The target is a DUF222 domain-containing protein from Propionibacteriales, possibly just one domain of it.

Target sequence: MLGRVEFTEAELTIALTAAGKATLAAQSREIRKGRVDVEDSWRALGGYGRYQLLHRLGDQLLPVLASLPDVDRVHGERPSYSAAQVRAAVAEHAEDAGGRLRRQALVLARTALVQTALSALPPWHDPAQQAPGQEPGDDIPDPR

Starting nanobody, numbered sequentially along the chain: EVQLVESGGGLVQAGGSLRLSCVASGIILSRFSNAWYRQPPGNERDWVATIILIEKNYADSVKGRFTVSRDNAKNTLYLQMNSLEPEDTATYYCWDVSRNIWGQGTLVTVSS

Co-folded model of the target and the binder:
Amino acid sequence: MLGRVEFTEAELTIALTAAGKATLAAQSREIRKGRVDVEDSWRALGGYGRYQLLHRLGDQLLPVLASLPDVDRVHGERPSYSAAQVRAAVAEHAEDAGGRLRRQALVLARTALVQTALSALPPWHDPAQQAPGQEPGDDIPDPR
Amino acid sequence: EVQLVESGGGLVQAGGSLRLSCVASGIILSRFSNAWYRQPPGNERDWVATIILIEKNYADSVKGRFTVSRDNAKNTLYLQMNSLEPEDTATYYCWDVSRNIWGQGTLVTVSS
Repeated sequence: MLGRVEFTEAELTIALTAAGKATLAAQSREIRKGRVDVEDSWRALGGYGRYQLLHRLGDQLLPVLASLPDVDRVHGERPSYSAAQVRAAVAEHAEDAGGRLRRQALVLARTALVQTALSALPPWHDPAQQAPGQEPGDDIPDPR
Repeated sequence: EVQLVESGGGLVQAGGSLRLSCVASGIILSRFSNAWYRQPPGNERDWVATIILIEKNYADSVKGRFTVSRDNAKNTLYLQMNSLEPEDTATYYCWDVSRNIWGQGTLVTVSS
């Protein structure tokens, strides 16, 4: 039984958290070089810092995620989108960047961020195929 | 008319519990981002807790004692406050972060 792509709040939380950690890495050579663990930087933000980052990213990325084409979900698989599909959704929602080259750079950077967010989603579990006593999303990692 | 209305405040002894409610009317509470702030007497507003989708984050001073939650069916944001201390005395405000809409506040007084 195939399901339509419909991101749950839990899935969106995982996606935004992955985007947040990617943002931290993009801003820090020490993280990119492996000298600082991104998980330590994530914890070091504190509750207020994580709130601020996730809120900002949600404003930027949730409309993009919501506009992605519907695809059939397959049990045990992640939804898959081409780079062109993601870029088109990003471009549709991109703000005025003050010029063609700056807009292209914004779209490229945000496309990479959305791709990172989508790749963090767990494989889908069809509720009709779950073992007794399990809930959908049991293998979603703790975003903290 | 768009409003956020806090309730559930009052006078409570240290160690006690209260549950604050914030009911939205005229809008549906954002599923994305909602927050609680508090303003102690004579001080600036302090962040208390935020719920973003299912992610909950807390100020260090309330972590482990307060729980934020949202009931989408009732269009209501909650703050469960346990093990209250005199330092928790403040006016508590709910905030729809996305729309930048604040409630009028509900006063919590914690006595020794």

The structures and the effects on binding described here all come from computation, and none has been measured.

The first mutant, Leu53Phe in the binder's CDR2, is predicted to improve binding. The leucine lies against Glu9, Leu12 and Thr13 of the target. Phenylalanine keeps Glu9 and Leu12, gives up Thr13, and reaches Leu16 and Leu62. These leucines offer a hydrophobic patch, and the larger ring probably covers more of it. This mutant becomes the running best.

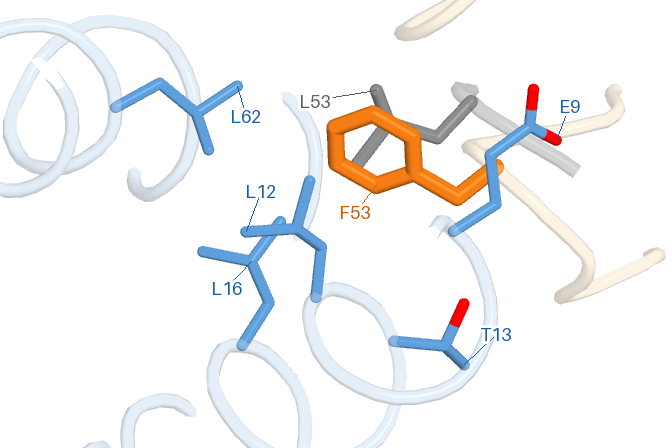
Leu53Phe, with the old side chain in gray, the new one in orange, and target residues Glu9, Leu12, Thr13, Leu16 and Leu62 in blue. Only one of the repeated predictions is pictured each time, with dashes for its possible hydrogen bonds; only those that persist from model to model count as bonds in the text.

Phe32Val, in CDR1, is predicted to destabilize the complex severely. In the running best, Phe32 rests on the target's His55, Gly58 and Leu62, where the glycine's lack of a side chain leaves room for a ring to lie close to the helix. The valine mutant has no reliably placed binding mode, so its contacts cannot be read. Valine is probably too short to span that surface, and Phe32 stays.

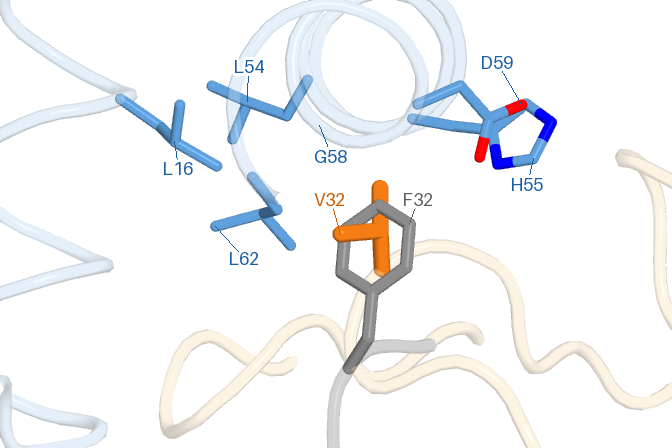
Phe32Val, shown with target residues including His55, Gly58 and Leu62.

With Ile52Leu in CDR2, predicted binding is much weaker than in the running best. Isoleucine touches the target's Tyr51, Leu54 and His55, whereas leucine holds only Leu54. Elsewhere, binder Phe32 gains a contact with target Leu16, and binder Lys63 no longer sits near the like charge of target Arg50, but these changes evidently do not compensate. The two isomers differ in where they branch, which suggests that shape matters here beyond hydrophobicity. Ile52 is retained.

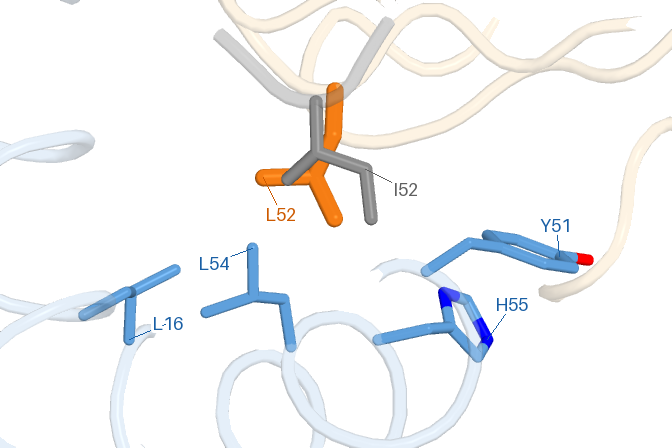
Ile52Leu beside Leu16, Tyr51, Leu54 and His55 of the target.

Phe53Tyr is expected to hurt binding greatly. It adds only a hydroxyl to the ring that meets the target's Glu9, Leu12, Leu16 and Leu62, yet the mutant cannot be positioned on the target with confidence. A plausible reading is that the hydroxyl would end up among the leucines, short of space or of a hydrogen-bond partner. The running best keeps Phe53.

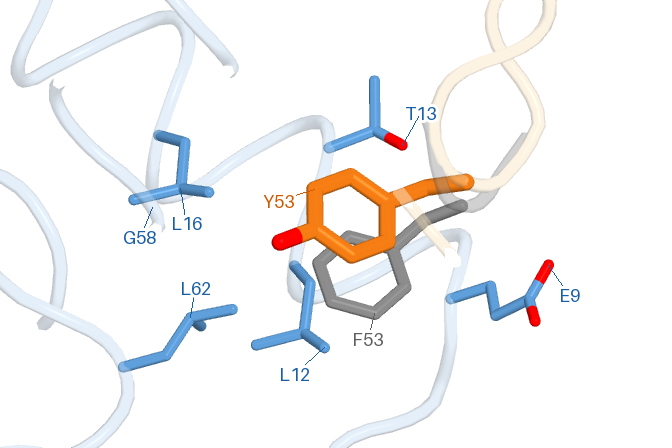
Phe53Tyr, with target Glu9, Leu12, Leu16 and Leu62 among the residues drawn.

The modelled interaction gets weaker with Glu55Leu, in CDR2. The glutamate leans on the target's Leu54, so a hydrophobic replacement might seem a natural match, but leucine only grazes Leu54, Thr13 and Thr17. Two nearby binder residues also lose contacts, Ile52 with target His55 and Ile54 with target Glu9. The substitution seems to disturb the loop's fit without making firm contacts of its own, and it is dropped.

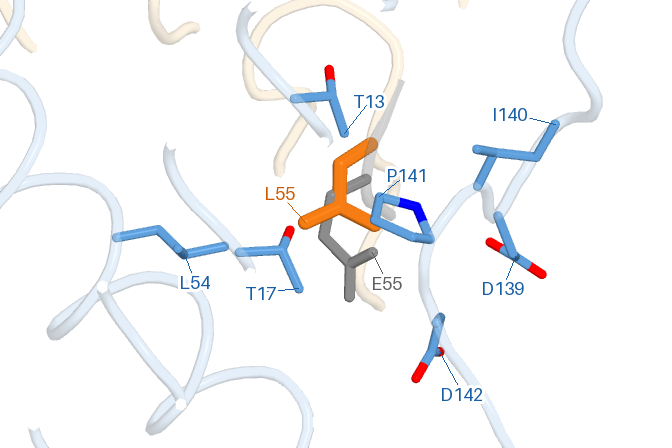
Glu55Leu and target residues including Thr13, Thr17 and Leu54.

Arg31Asn, in CDR1, is predicted to impair binding sharply. In the running best, Arg31 forms a salt bridge with the target's Glu9. Asparagine is shorter and uncharged, and it makes no persistent contact with the target. Losing the charge pair is the likely cost, and polarity alone does not appear to replace it. Arg31 remains.

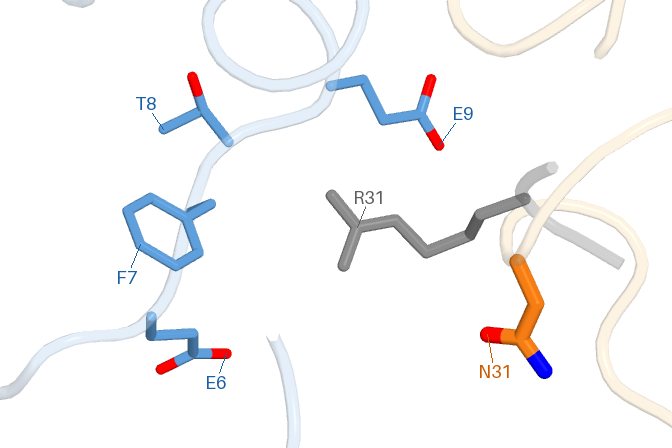
Arg31Asn near the target's Glu6, Phe7, Thr8 and Glu9.

For Thr50Ile, in CDR2, predicted binding falls far below that of the running best. Thr50 sits against the target's Tyr51, as do binder Trp47 and Ile52. Isoleucine keeps threonine's branching but is larger and lacks the hydroxyl, and the mutant settles into no trustworthy pose. Crowding around the tyrosine could be responsible, as could loss of the polar group, and this mutant cannot separate the two. The threonine is kept.

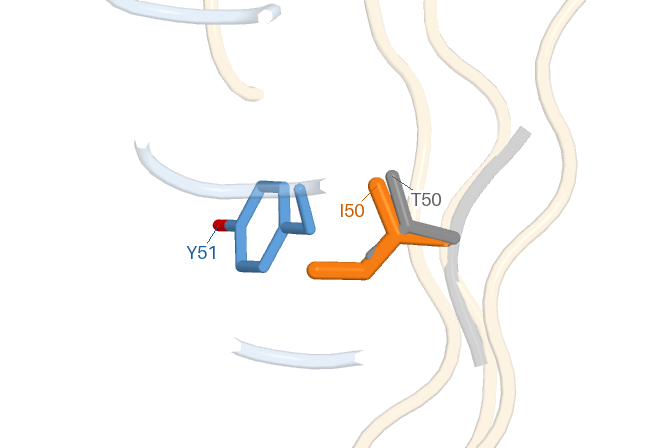
Thr50Ile beside target Tyr51, with the mutant laid onto the earlier design's pose.

Arg31Tyr is predicted to destabilize the complex by a wide margin. The tyrosine finds the target's Leu62, but the salt bridge to Glu9 is gone. Binder Trp47 also loses target Tyr51, and binder Ile52 loses target His55, which suggests that the nanobody sits differently. Binder Lys63 is no longer close to target Arg50, though any relief of repulsion is evidently outweighed. The running best is unchanged.

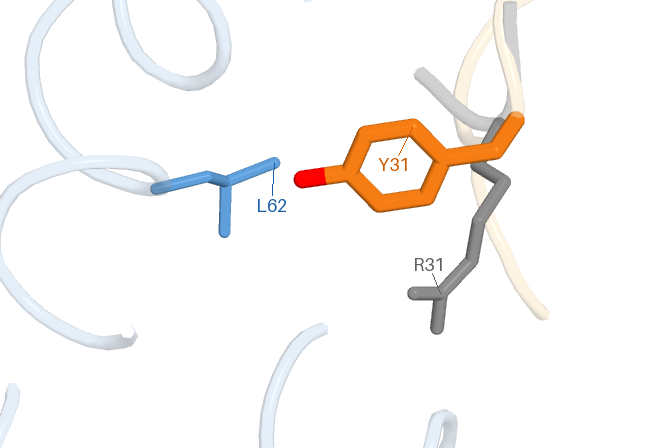
Arg31Tyr and target Leu62, with the old binder laid onto the new pose.

Phe53Ile makes the modelled interaction much weaker. Isoleucine still touches the target's Glu9, Leu12 and Leu62, but it misses Leu16, and neighboring binder Ile54 loses its backbone hydrogen bond to target Thr13. The starting leucine also lacked the Leu16 contact, so the ring's reach across the whole patch may be what sets phenylalanine apart from these aliphatic residues. Phe53 stays in place.

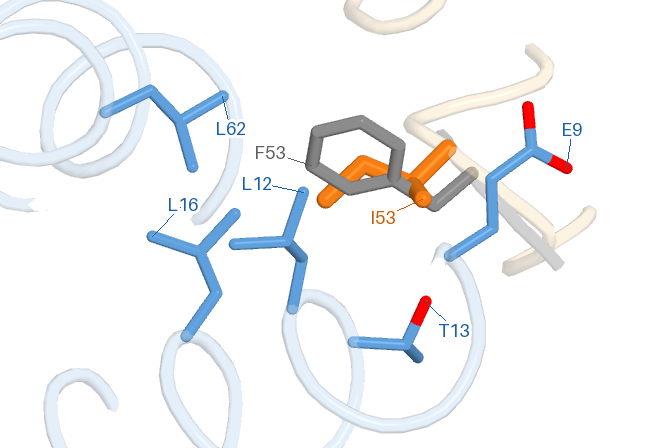
Phe53Ile among Glu9, Leu12, Thr13, Leu16 and Leu62 of the target.

Phe53Lys is predicted to impair binding heavily. A lysine could in principle pair with the target's Glu9, but the rest of what Phe53 touches is leucine, and the mutant yields no dependable pose. Placing a charge in that nonpolar setting while removing the ring probably costs more than a salt bridge could return. The substitution is discarded.

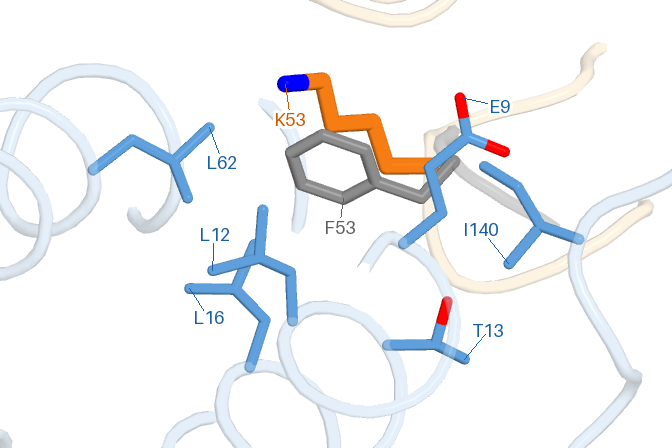
Phe53Lys, drawn with target residues including Glu9, Leu12, Leu16 and Leu62.

Predicted binding is far weaker with Arg31Trp. Tryptophan gives up the salt bridge to the target's Glu9 and finds no stable contact in exchange. As with tyrosine at this position, binder Trp47 parts from target Tyr51 and binder Ile52 from target His55. Asparagine, tyrosine and tryptophan differ widely in size but all lack a positive charge, which points to arginine's charge, and perhaps its reach, as the useful property. Arg31 is retained.

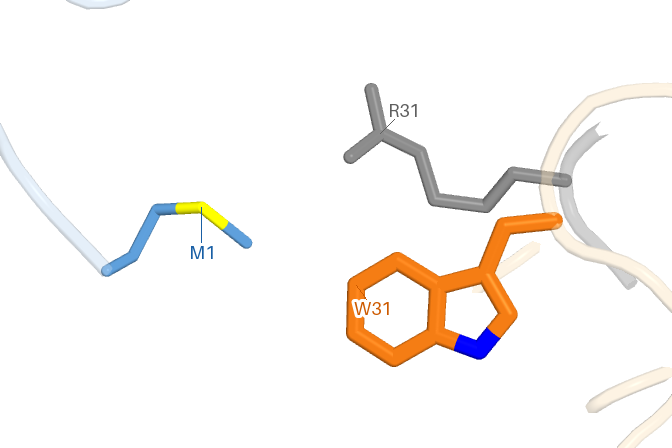
Arg31Trp and target Met1, with the old binder laid onto the new pose.

Phe32Trp is expected to hurt binding. Tryptophan preserves the contacts with the target's His55, Gly58 and Leu62 and adds Asp59, while binder Ile54 loses its contact with target Glu9. An aromatic ring seems to suit this surface better than valine does, but the bulkier indole may nudge the neighboring loop out of place. Touching more of the target is not in itself a gain, and the running best keeps Phe32.

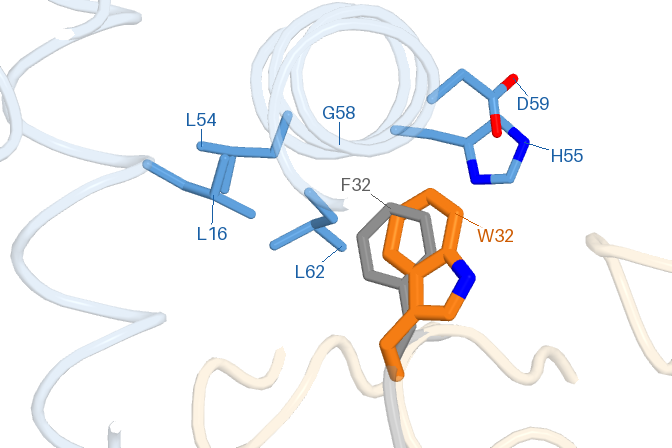
Phe32Trp with the target's His55, Gly58, Asp59 and Leu62 among the residues shown.

Tyr58Ala, in CDR2, leaves predicted binding essentially unchanged. Tyrosine and alanine alike only brush the target's Gly47, so the ring appears to contribute little to the interface. Binder Lys63 ceases to lie near target Arg50, with no evident benefit. Since the mutant offers no advantage, Tyr58 is carried forward.

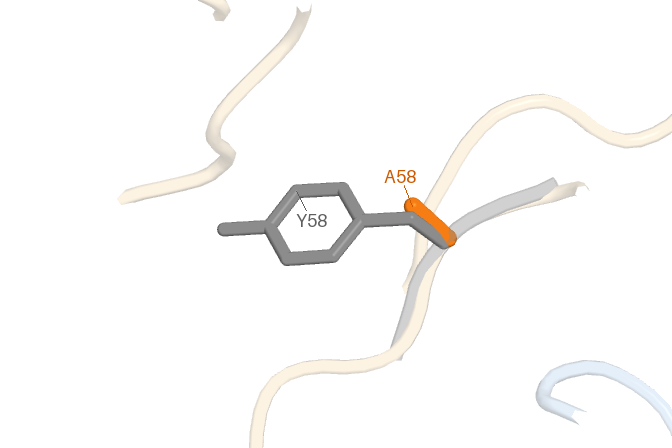
Tyr58Ala, with no target residue close enough to be drawn.

Ile52Asn is predicted to destabilize the complex greatly. It puts a polar amide where isoleucine nestles among the target's Tyr51, Leu54 and His55, and no well-defined pose results. Taken with the leucine mutant, this suggests that the site needs both a nonpolar side chain and isoleucine's particular shape. Ile52 stays.

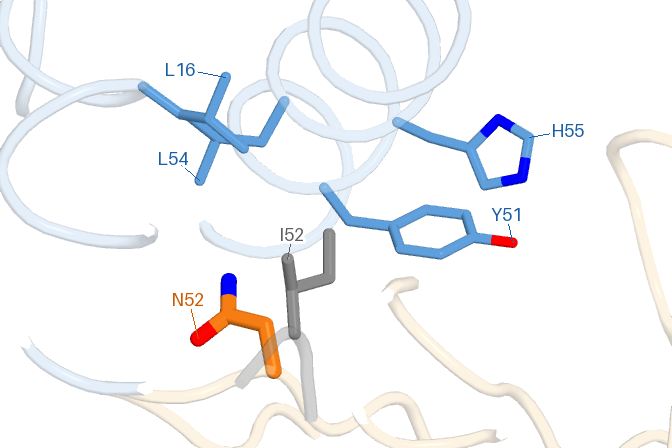
Ile52Asn next to target Leu16, Tyr51, Leu54 and His55.

With Phe32Ile, the modelled interaction gets far weaker. As with valine, the mutant's placement on the target is too uncertain to show what becomes of the contacts with His55, Gly58 and Leu62. Both branched aliphatic residues fare worse than tryptophan, so this surface probably calls for a flat ring, best of all one of phenylalanine's size. The running best stands.

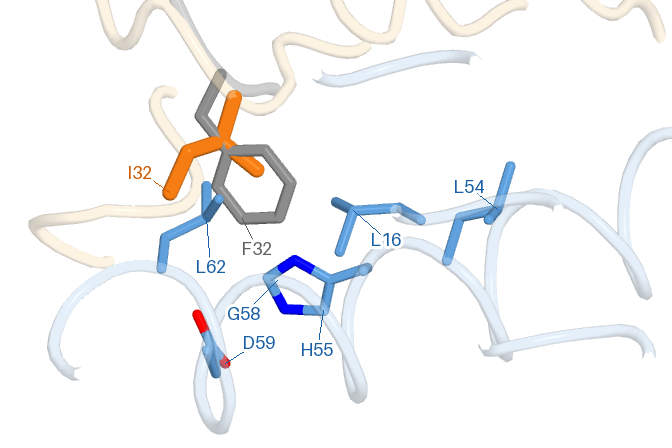
Phe32Ile, shown with target residues including His55, Gly58 and Leu62.

Asn57Phe, in CDR2, is predicted to stabilize the complex. Asparagine touches the target's Gly47 and hydrogen-bonds to Arg50. Phenylalanine gives up that bond but lies against Gly47, Arg50, Tyr51 and Leu54, and the binder's framework Tyr37 gains a hydrogen bond to target Tyr51. Binder Ile54 loses its backbone hydrogen bond to target Thr13, and binder Lys63 is no longer near target Arg50. The broader packing along the helix, perhaps helped by the Tyr37 bond, seems to outweigh the lost polar contacts. This mutant becomes the running best, now carrying Leu53Phe+Asn57Phe.

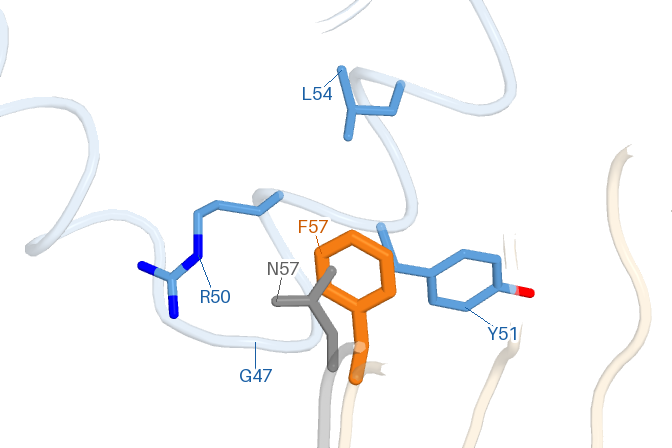
Asn57Phe with Gly47, Arg50, Tyr51 and Leu54 of the target.

Val97Ile, in CDR3, has no clear effect on predicted binding relative to that running best. Valine touches the target's His55, and the slightly longer isoleucine reaches Tyr51 as well. The position appears to have room for the extra carbon, though the contacts do not explain why it brings no gain. Val97 is kept.

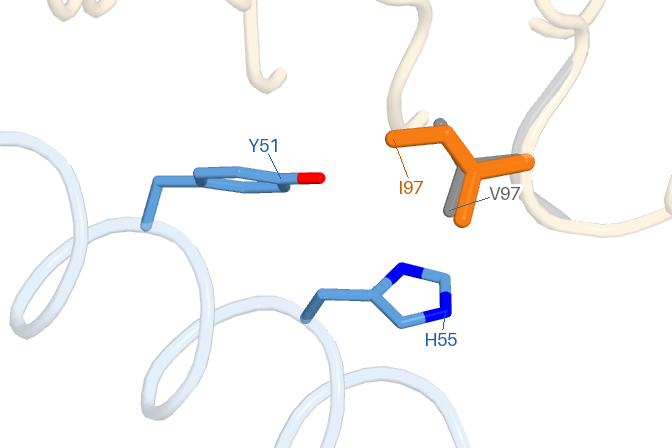
Val97Ile beside the target's Tyr51 and His55.

The best design overall is Leu53Phe+Asn57Phe. Its modelled interface is confidently placed, and its predicted binding is much stronger than that of the starting nanobody.

Final sequence: EVQLVESGGGLVQAGGSLRLSCVASGIILSRFSNAWYRQPPGNERDWVATIIFIEKFYADSVKGRFTVSRDNAKNTLYLQMNSLEPEDTATYYCWDVSRNIWGQGTLVTVSS

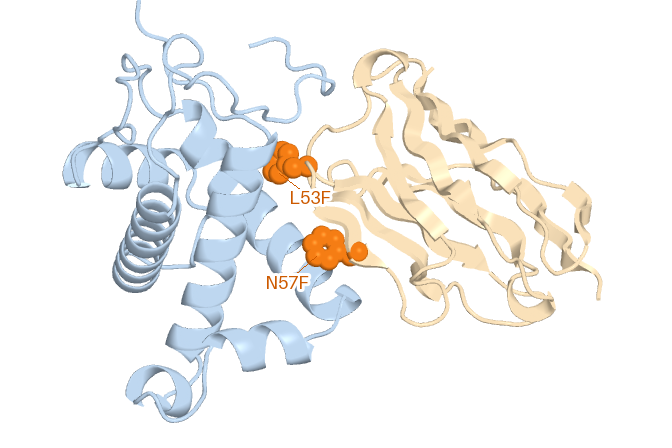
The whole final complex, with the target in pale blue, the binder in pale orange, and the side chains of Leu53Phe+Asn57Phe as orange spheres.

The predictions favor a binder that lays well-fitted nonpolar side chains across two helical stretches of the target, Glu9 to Leu16 and Gly47 to Leu62, with CDR2 doing much of the work. Phenylalanine is the preferred residue among those tried at three binder positions: 53, against the target's Leu12, Leu16 and Leu62; 32, over His55, Gly58 and Leu62; and 57, along Gly47, Arg50, Tyr51 and Leu54. Between them, binder position 52 favors isoleucine and position 50 favors threonine over isoleucine. The binder's Tyr37 and Trp47 also engage target Tyr51, its Ser33 meets target His55, and its Ile54 covers target Glu9, Ala10 and Thr13, but none of these is tested by substitution.

The predictions also favor positive charge near the target's Glu9. Binder Arg70 forms a salt bridge to it in both the starting and final models. Arg31 is worth keeping because every replacement tried is predicted to hurt greatly, although its own bridge, seen in the Leu53Phe design, is not among the final model's contacts.

The changes to avoid, on these predictions, are a hydroxyl, a charge or a smaller aliphatic residue at binder position 53, valine, isoleucine or tryptophan at 32, and leucine or a polar amide at 52. Added hydrophobicity is expected to help only where it fits, as the losses with Thr50Ile and Glu55Leu suggest. Binder positions 58 and 97 tolerate the single substitution tried at each, without a predicted gain.